The target is a YCII-related domain-containing protein from Bacteroidota, possibly a single domain of it.

Target sequence: MRKLKLIWDFKGPDGKKTAEHHLIHLKEYVERKDFDFIASGVEAVSENHHLAFVAVEEANMIEVRDDLRPHRGQLWTKTD

Starting nanobody, numbered sequentially along the chain: QVQLVESGGGSVQAGGSLRLSCAASGYTFEILYYGWFRQAPGKEREGVAALNTRSGRTYYADSVKGRFTVSLDNAKNTVYLQMNSLKPEDTALYYCAATLVPRSSWQAAEEYLYWGQGTQVTVSA

In silico complex, binder last:
């Protein structure tokens, strides 16, 4: 089953802090849900561009998309 | 699962026309964006055209503007690429792509979640 990375982008000098704060909210959301999440985290795209993400099973993607309204999404390619 | 099947490729002489089709099945009523991409031998895959299913807005690479038209038939869940005034440099394997999520750019291939197998277009001088 395919896994999807749902992404929020935070640009500017506060991008890292904003992404880290958003990740806290993502983790709170994950704790409330009754389905398994694969991963969550923050990544530096560049000095002034950080992203926060959750990785979800494709079957759960629509619910998470509509609840959290990510900025974009792509295939999650990491293997656990 | 969303599945995409392209058809309509072939060989034509320069100046000719072809219409590519991409039949979508599965959860097609939830597709937000369709895209057409192409890859010529020895080159990187590039975005050709795209369509936002909610707004109807279309997007084109500069190299195909005025010659190519993307359209959608909702009743058939089929997206088309009408290719007119074809040139040898249009020779490539053409892919249909789709996504159910927002995207940052119509050309960002990694943000299209579903891909067809491709249909070959060959334009001879």
């Amino acid at each position: 089953m395919r896994k999807l990375k749902l992404i929020w982008d935070f640009k500017g000098p506060d991008g890292k802090k904003t992404a880290e704060h958003h990740l806290i909210h993502l983790k709170e959301y994950v704790e409330r849900k009754d389905f398994d999440f694969i991963a969550s985290g923050v990544e530096a795209v560049s000095e002034n561009h950080h992203l926060a993400f959750v990785a979800v099973e494709e079957a759960n993607m629509i619910e998470v998309r509509d609840d959290l309204r990510p900025h974009r999404g792509q295939l999650w390619t990491k293997t656990d | 699962q969303v599945q995409l099947v392209e058809s309509g490729g072939g060989s034509v002489q320069a100046g000719g026309s072809l219409r590519l089709s991409c039949a979508a099945s599965g959860y097609t009523f939830e597709i937000l964006y369709y895209g057409w991409f192409r890859q010529a031998p020895g080159k990187e895959r590039e975005g050709v055209a795209a369509l936002n299913t909610r707004s109807g807005r279309t997007y084109y690479a500069d190299s195909v503007k005025g010659r190519f038209t993307v359209s959608l038939d909702n009743a058939k869940n089929t997206v088309y690429l009408q290719m007119n005034s074809l040139k040898p440099e249009d020779t490539a394997l053409y892919y249909c792509a789709a996504t159910l999520v927002p995207r940052s750019s119509w050309q960002a291939a990694e943000e299209y979640l579903y891909w067809g197998q491709g249909t070959q277009v060959t334009v001879s001088a």

All structures and effects on binding came from a prediction model, and none was measured.

The first design introduced P102R and L113M into CDR3 of the starting nanobody, which served as the template (the best design so far). P102 had grazed the target's R65 and P70 through G73, while L113 had packed against target L4 and Q74 and made a backbone hydrogen bond to R2. Predicted recognition of the target was far poorer, and the model could not place the binder reliably. Arginine may have been repelled by the target's R65 and R72, though either mutation could have been responsible.

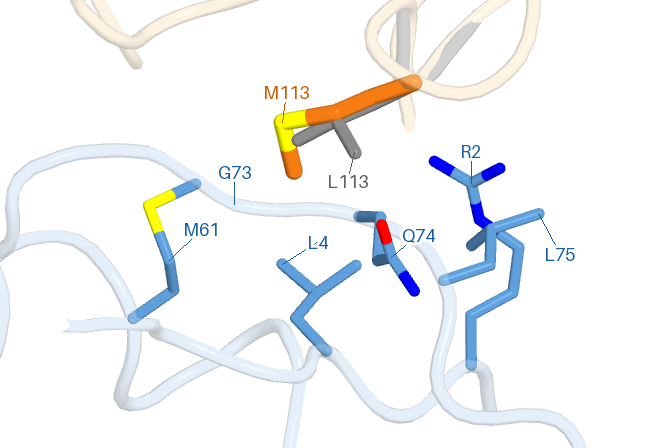
L113M overlaid on the template's pose, with the old side chain in gray, the new one in orange and target residues, including R2, L4 and Q74, in blue. Here and below, any dashes link polar atoms that lie close in one sampled model; some don't hold up in repeat predictions, and the text doesn't count them.

The next design paired E111R with L113F. The binder's E111 had lain against target R72 in a salt bridge, and L113 against L4 and Q74. This variant was predicted to come out far behind the template, with no dependable binding pose. Reversing the charge probably turned attraction to R72 into repulsion, and the rigid phenyl ring may also have fitted badly.

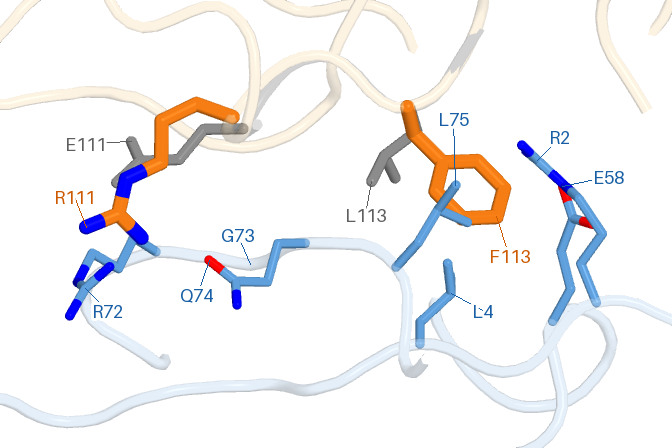
L113F and E111R overlaid on the template's pose, near target R2, L4, R72 and Q74.

E30W in CDR1 was combined with Y114E in CDR3. E30 had only brushed the target's I62 and R65, whereas Y114 had packed on R2 and E58 and hydrogen-bonded to E58. In the model, the variant bound far worse, and its position was uncertain. A glutamate at 114 would have faced the like charge of E58, and tryptophan removed an acid from the vicinity of R65.

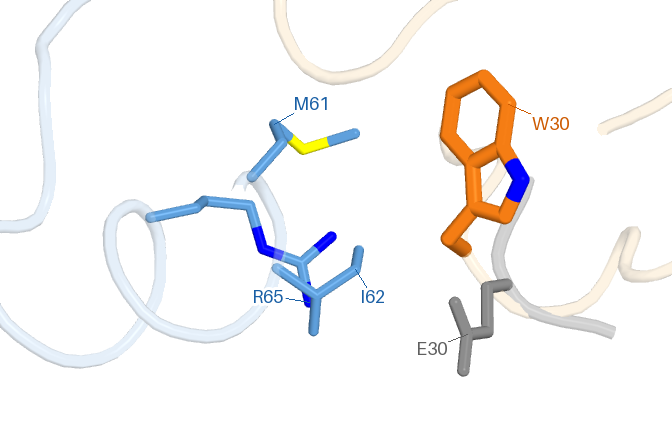
E30W overlaid on the template's pose, beside target M61, I62 and R65.

S104Y and Y114I changed a CDR3 serine in faint contact with target R72 and the tyrosine that engaged R2 and E58. For predicted binding, the pair was strongly detrimental, and no trustworthy complex emerged. Isoleucine has neither the flat ring nor the hydroxyl of tyrosine, a plausible cause, although added bulk at 104 could also have mattered.

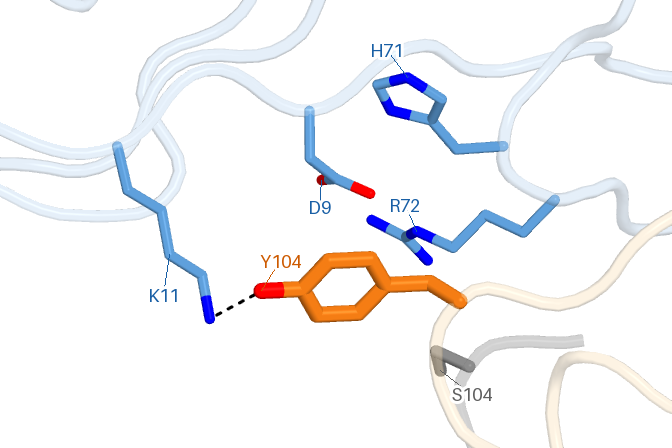
S104Y with target D9, K11, H71 and R72.

L32F and E110L altered two peripheral residues. L32 in CDR1 had just reached target R65, and E110 in CDR3 had skimmed G73, Q74 and L75. Swapping them in left a much weaker predicted binder with no settled pose. Such light contacts did not explain the loss; these residues may have helped to hold the loops in shape.

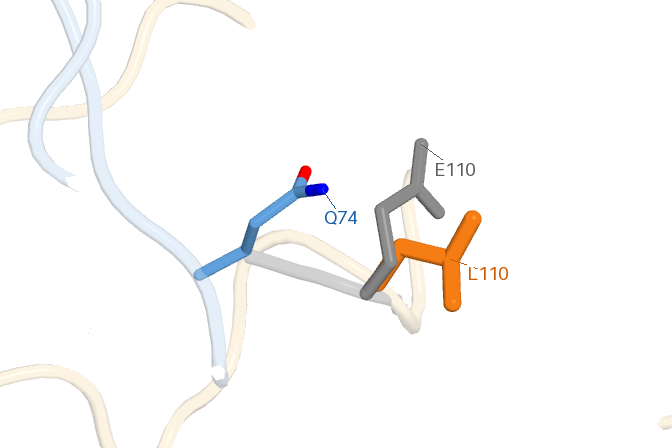
E110L overlaid on the template's pose, next to target Q74.

P102S and S104N both lay in the part of CDR3 that passed lightly over target R72, with the proline also near R65 and H71. The pair appeared very harmful to modelled binding, and the binder's placement was unreliable. Proline restricts the backbone, so its loss may have loosened the loop that presented L100 and V101 to the target.

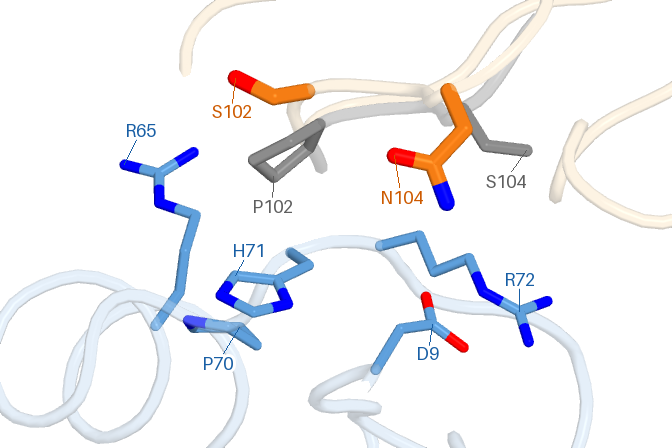
P102S and S104N overlaid on the template's pose, with target R65, P70, H71 and R72.

Another design carried E110T, at the edge of the target's G73 to L75 strand, and Y114D, which replaced the tyrosine bonded to target E58. Recognition was computed to be far poorer, without a credible pose. As with Y114E, an acid near E58 and the loss of the ring offered a likely reason, but the share owed to E110T was unknown.

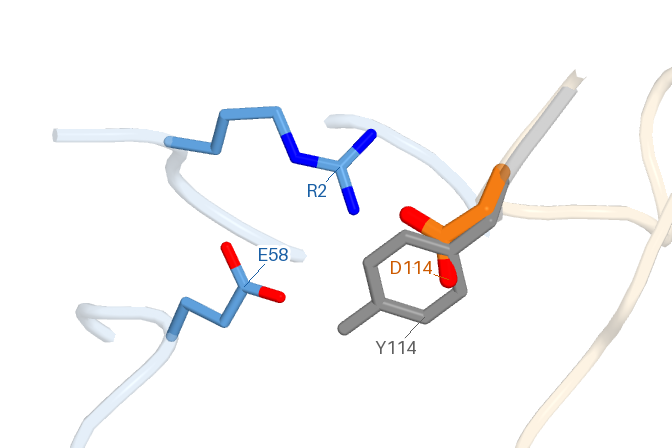
Y114D overlaid on the template's pose, with target R2 and E58.

L100A and P102G trimmed two CDR3 side chains. L100 had packed on M61 and I62 of the target helix, with a backbone hydrogen bond to R65, and P102 had rested loosely near H71. The prediction put this design far behind the template and gave no clear docking position. Alanine probably covered too little of the hydrophobic patch, while glycine would have made the loop more flexible.

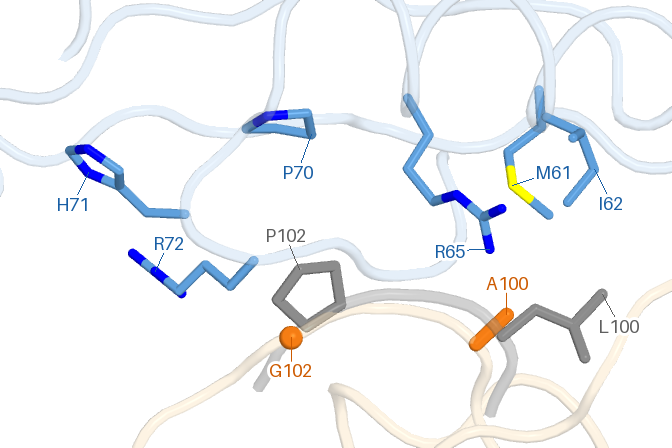
L100A and P102G overlaid on the template's pose, with target M61, I62, R65 and H71.

E111Y and L113D replaced the binder's salt-bridge partner for target R72 and the leucine lying on L4 and Q74. The variant was expected to bind far worse, and the model did not settle on a complex. Tyrosine could not supply the charge pairing, and aspartate would have been costly to bury against L4, so both mutations were suspect.

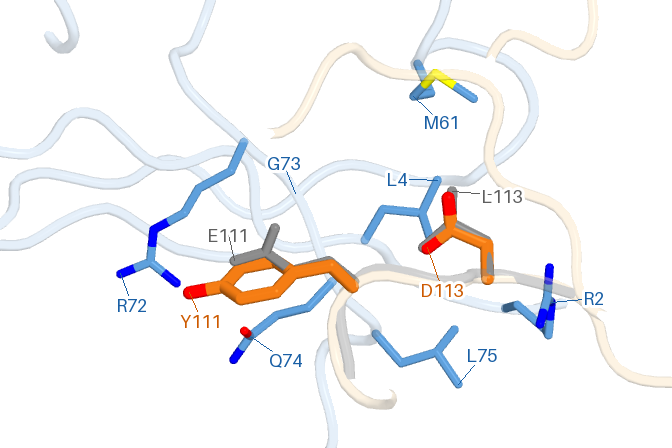
L113D and E111Y overlaid on the template's pose, near target R2, L4, R72 and Q74.

F29S changed a CDR1 residue with no consistent target contact, and S104D changed the serine that grazed target R72. For predicted binding the combination was beneficial, and it became the template. S29 still made no steady contact, and D104 touched R72 only lightly. An acid near that arginine might have helped, but the contacts did not account for the gain or show which mutation produced it.

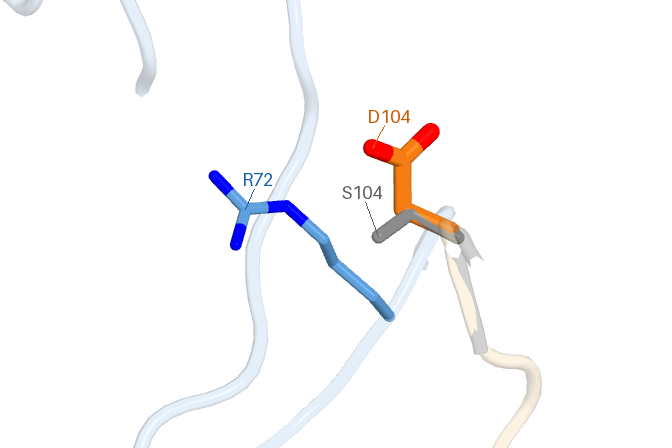
S104D beside target R72.

V101L and Q107E were then made in CDR3. V101 had packed on target M61 and G73, while Q107 had no persistent contact. Swapping in the pair gave a stronger predicted binder, and both mutations were carried forward. L101 kept the valine's contacts and also reached target L6 and R65, whereas E107 stayed out of contact. Elsewhere, the binder's Q1 now packed on E58, E30 gained a backbone hydrogen bond to R65, and L113 reached M61. The longer leucine probably filled the space between the target's helix and sheet more fully, though it was never tried alone.

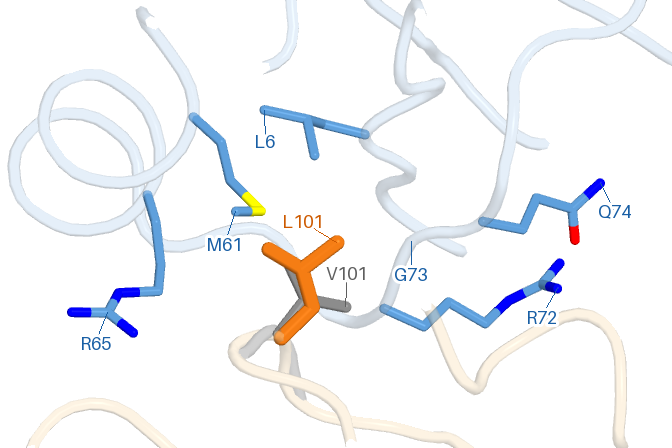
V101L among target L6, M61, R65 and G73.

P102Y was combined with E111Y. In this template, P102 had packed on target H71, and E111 had retained its salt bridge to R72. The mutations looked severely damaging to predicted binding, and no reliable pose remained. Losing the loop's proline, the charge pair or both was the likely cause.

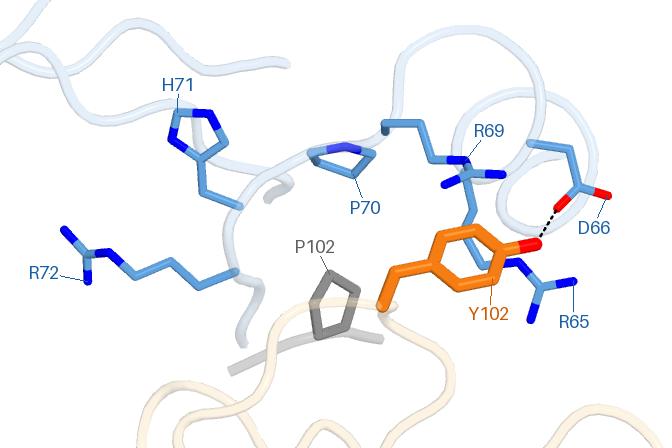
P102Y with target R65, P70, H71 and R72.

Y27F and Y114F each removed a hydroxyl. Y27 in CDR1 had brushed target I62, and Y114 had packed on and hydrogen-bonded to E58. Modelled recognition was far poorer. F27 made no steady contact, F114 lay against R2 and no longer engaged E58, and the binder's Q1 lost its packing on E58 too. This suggested that a ring at 114 was not enough without the hydroxyl, although Y27F may have contributed.

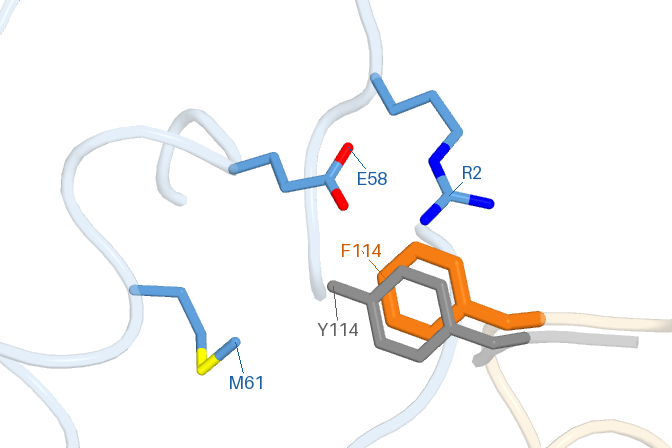
Y114F with target R2, E58 and M61.

R103L came with D104S, a return to the original serine. R103 had lightly touched target H71 and R72, and D104 had packed on R72. This design was predicted to come out far ahead and became the template. L103 only grazed H71, and S104 only grazed R72, so added contact did not explain the gain. Removing a positive charge near R72 may have relieved repulsion, perhaps making an acid at 104 unnecessary.

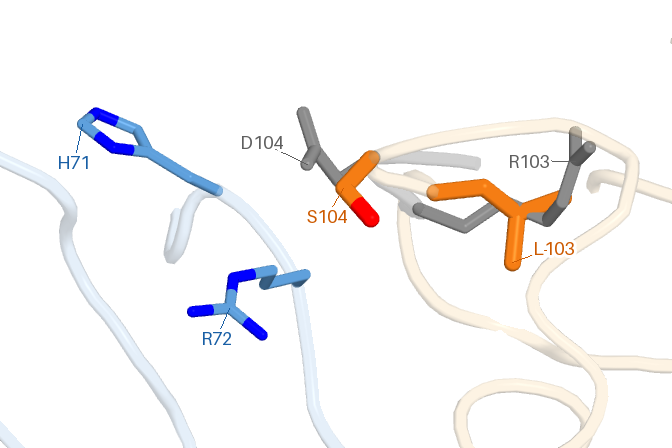
R103L and D104S next to target H71 and R72.

L100I was paired with S104D. L100 had packed on target M61 and I62 and bonded through its backbone to R65, while S104 had sat lightly against R72. The variant bound far worse in the prediction. I100 kept the same contacts, and D104 packed on R72 but also came close to the like-charged target D9. The binder's E30 lost its contacts with I62 and R65, and L113 lost M61. Isoleucine's branching near the backbone may have shifted the fit, or repulsion from D9 may have done so. Since S104D had also been part of an improvement, any effect it had probably depended on its neighbors.

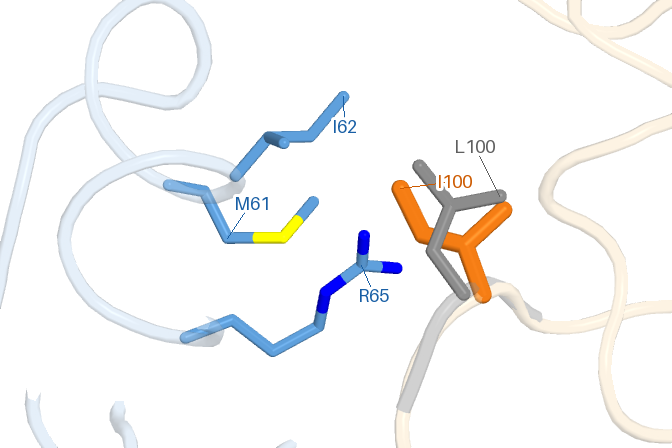
L100I with target M61, I62 and R65.

P102Q and L113Y replaced the proline on target H71 and the leucine that packed on L4, M61 and Q74. The pair was strongly detrimental to computed binding. Q102 only skimmed P70 through G73. Y113 kept the backbone hydrogen bond to R2 and the contact with L4, but lay on L75 in place of M61 and Q74. The ring seemed not to fit the space leucine had occupied, and the loop may again have missed its proline.

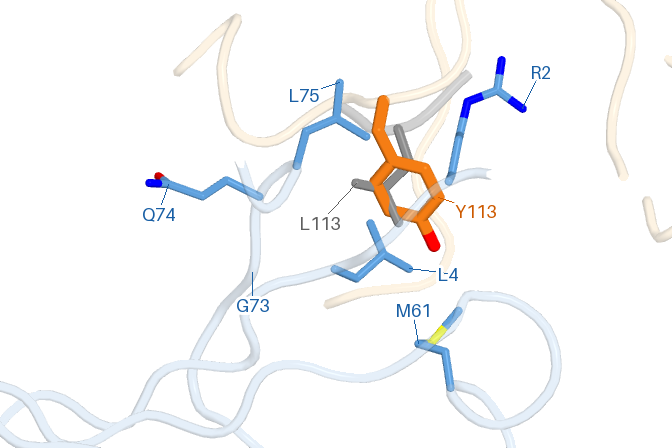
L113Y among target R2, L4, M61, Q74 and L75.

The best design overall was the template obtained with R103L and D104S. It differed from the start by F29S, V101L, R103L and Q107E, and was predicted to bind far better, with a confidently modelled interface.

Its sequence was: QVQLVESGGGSVQAGGSLRLSCAASGYTSEILYYGWFRQAPGKEREGVAALNTRSGRTYYADSVKGRFTVSLDNAKNTVYLQMNSLKPEDTALYYCAATLLPLSSWEAAEEYLYWGQGTQVTVSA

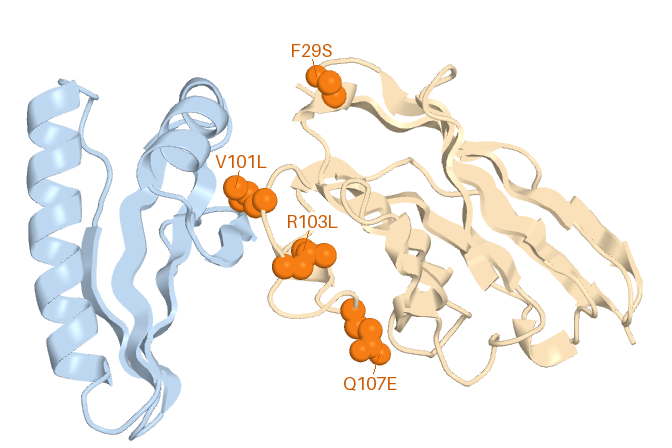
The whole final complex, with the target in pale blue, the binder in pale orange and side chains that differ from the start as orange spheres.

Mutations always came in pairs, so preferences at single positions remained inferences. The predictions favored a CDR3 that laid leucines across the target's hydrophobic surface: L100 on M61 and I62, L101 on L6, M61 and G73, and L113 on L4, M61 and Q74. Backbone hydrogen bonds from L100 to R65 and from L113 to R2 accompanied this packing. Around it, they favored proline at 102 against target H71, glutamate at 111 to pair with R72, and tyrosine at 114 to hydrogen-bond with E58. In the best design, the binder's E30 also formed a salt bridge with R65, Y27 packed on I62 and Q1 packed on E58. Leucine at 103 with a small, neutral serine at 104 was the preferred combination beside R72.

The predictions argued against positive charge near the target's R65 and R72, acids facing E58, and aromatic, charged or methionine replacements for L113. Every design that replaced the binder's L100, P102, E110, E111, L113 or Y114 was predicted to bind far worse, even when the change was as conservative as leucine to isoleucine or tyrosine to phenylalanine.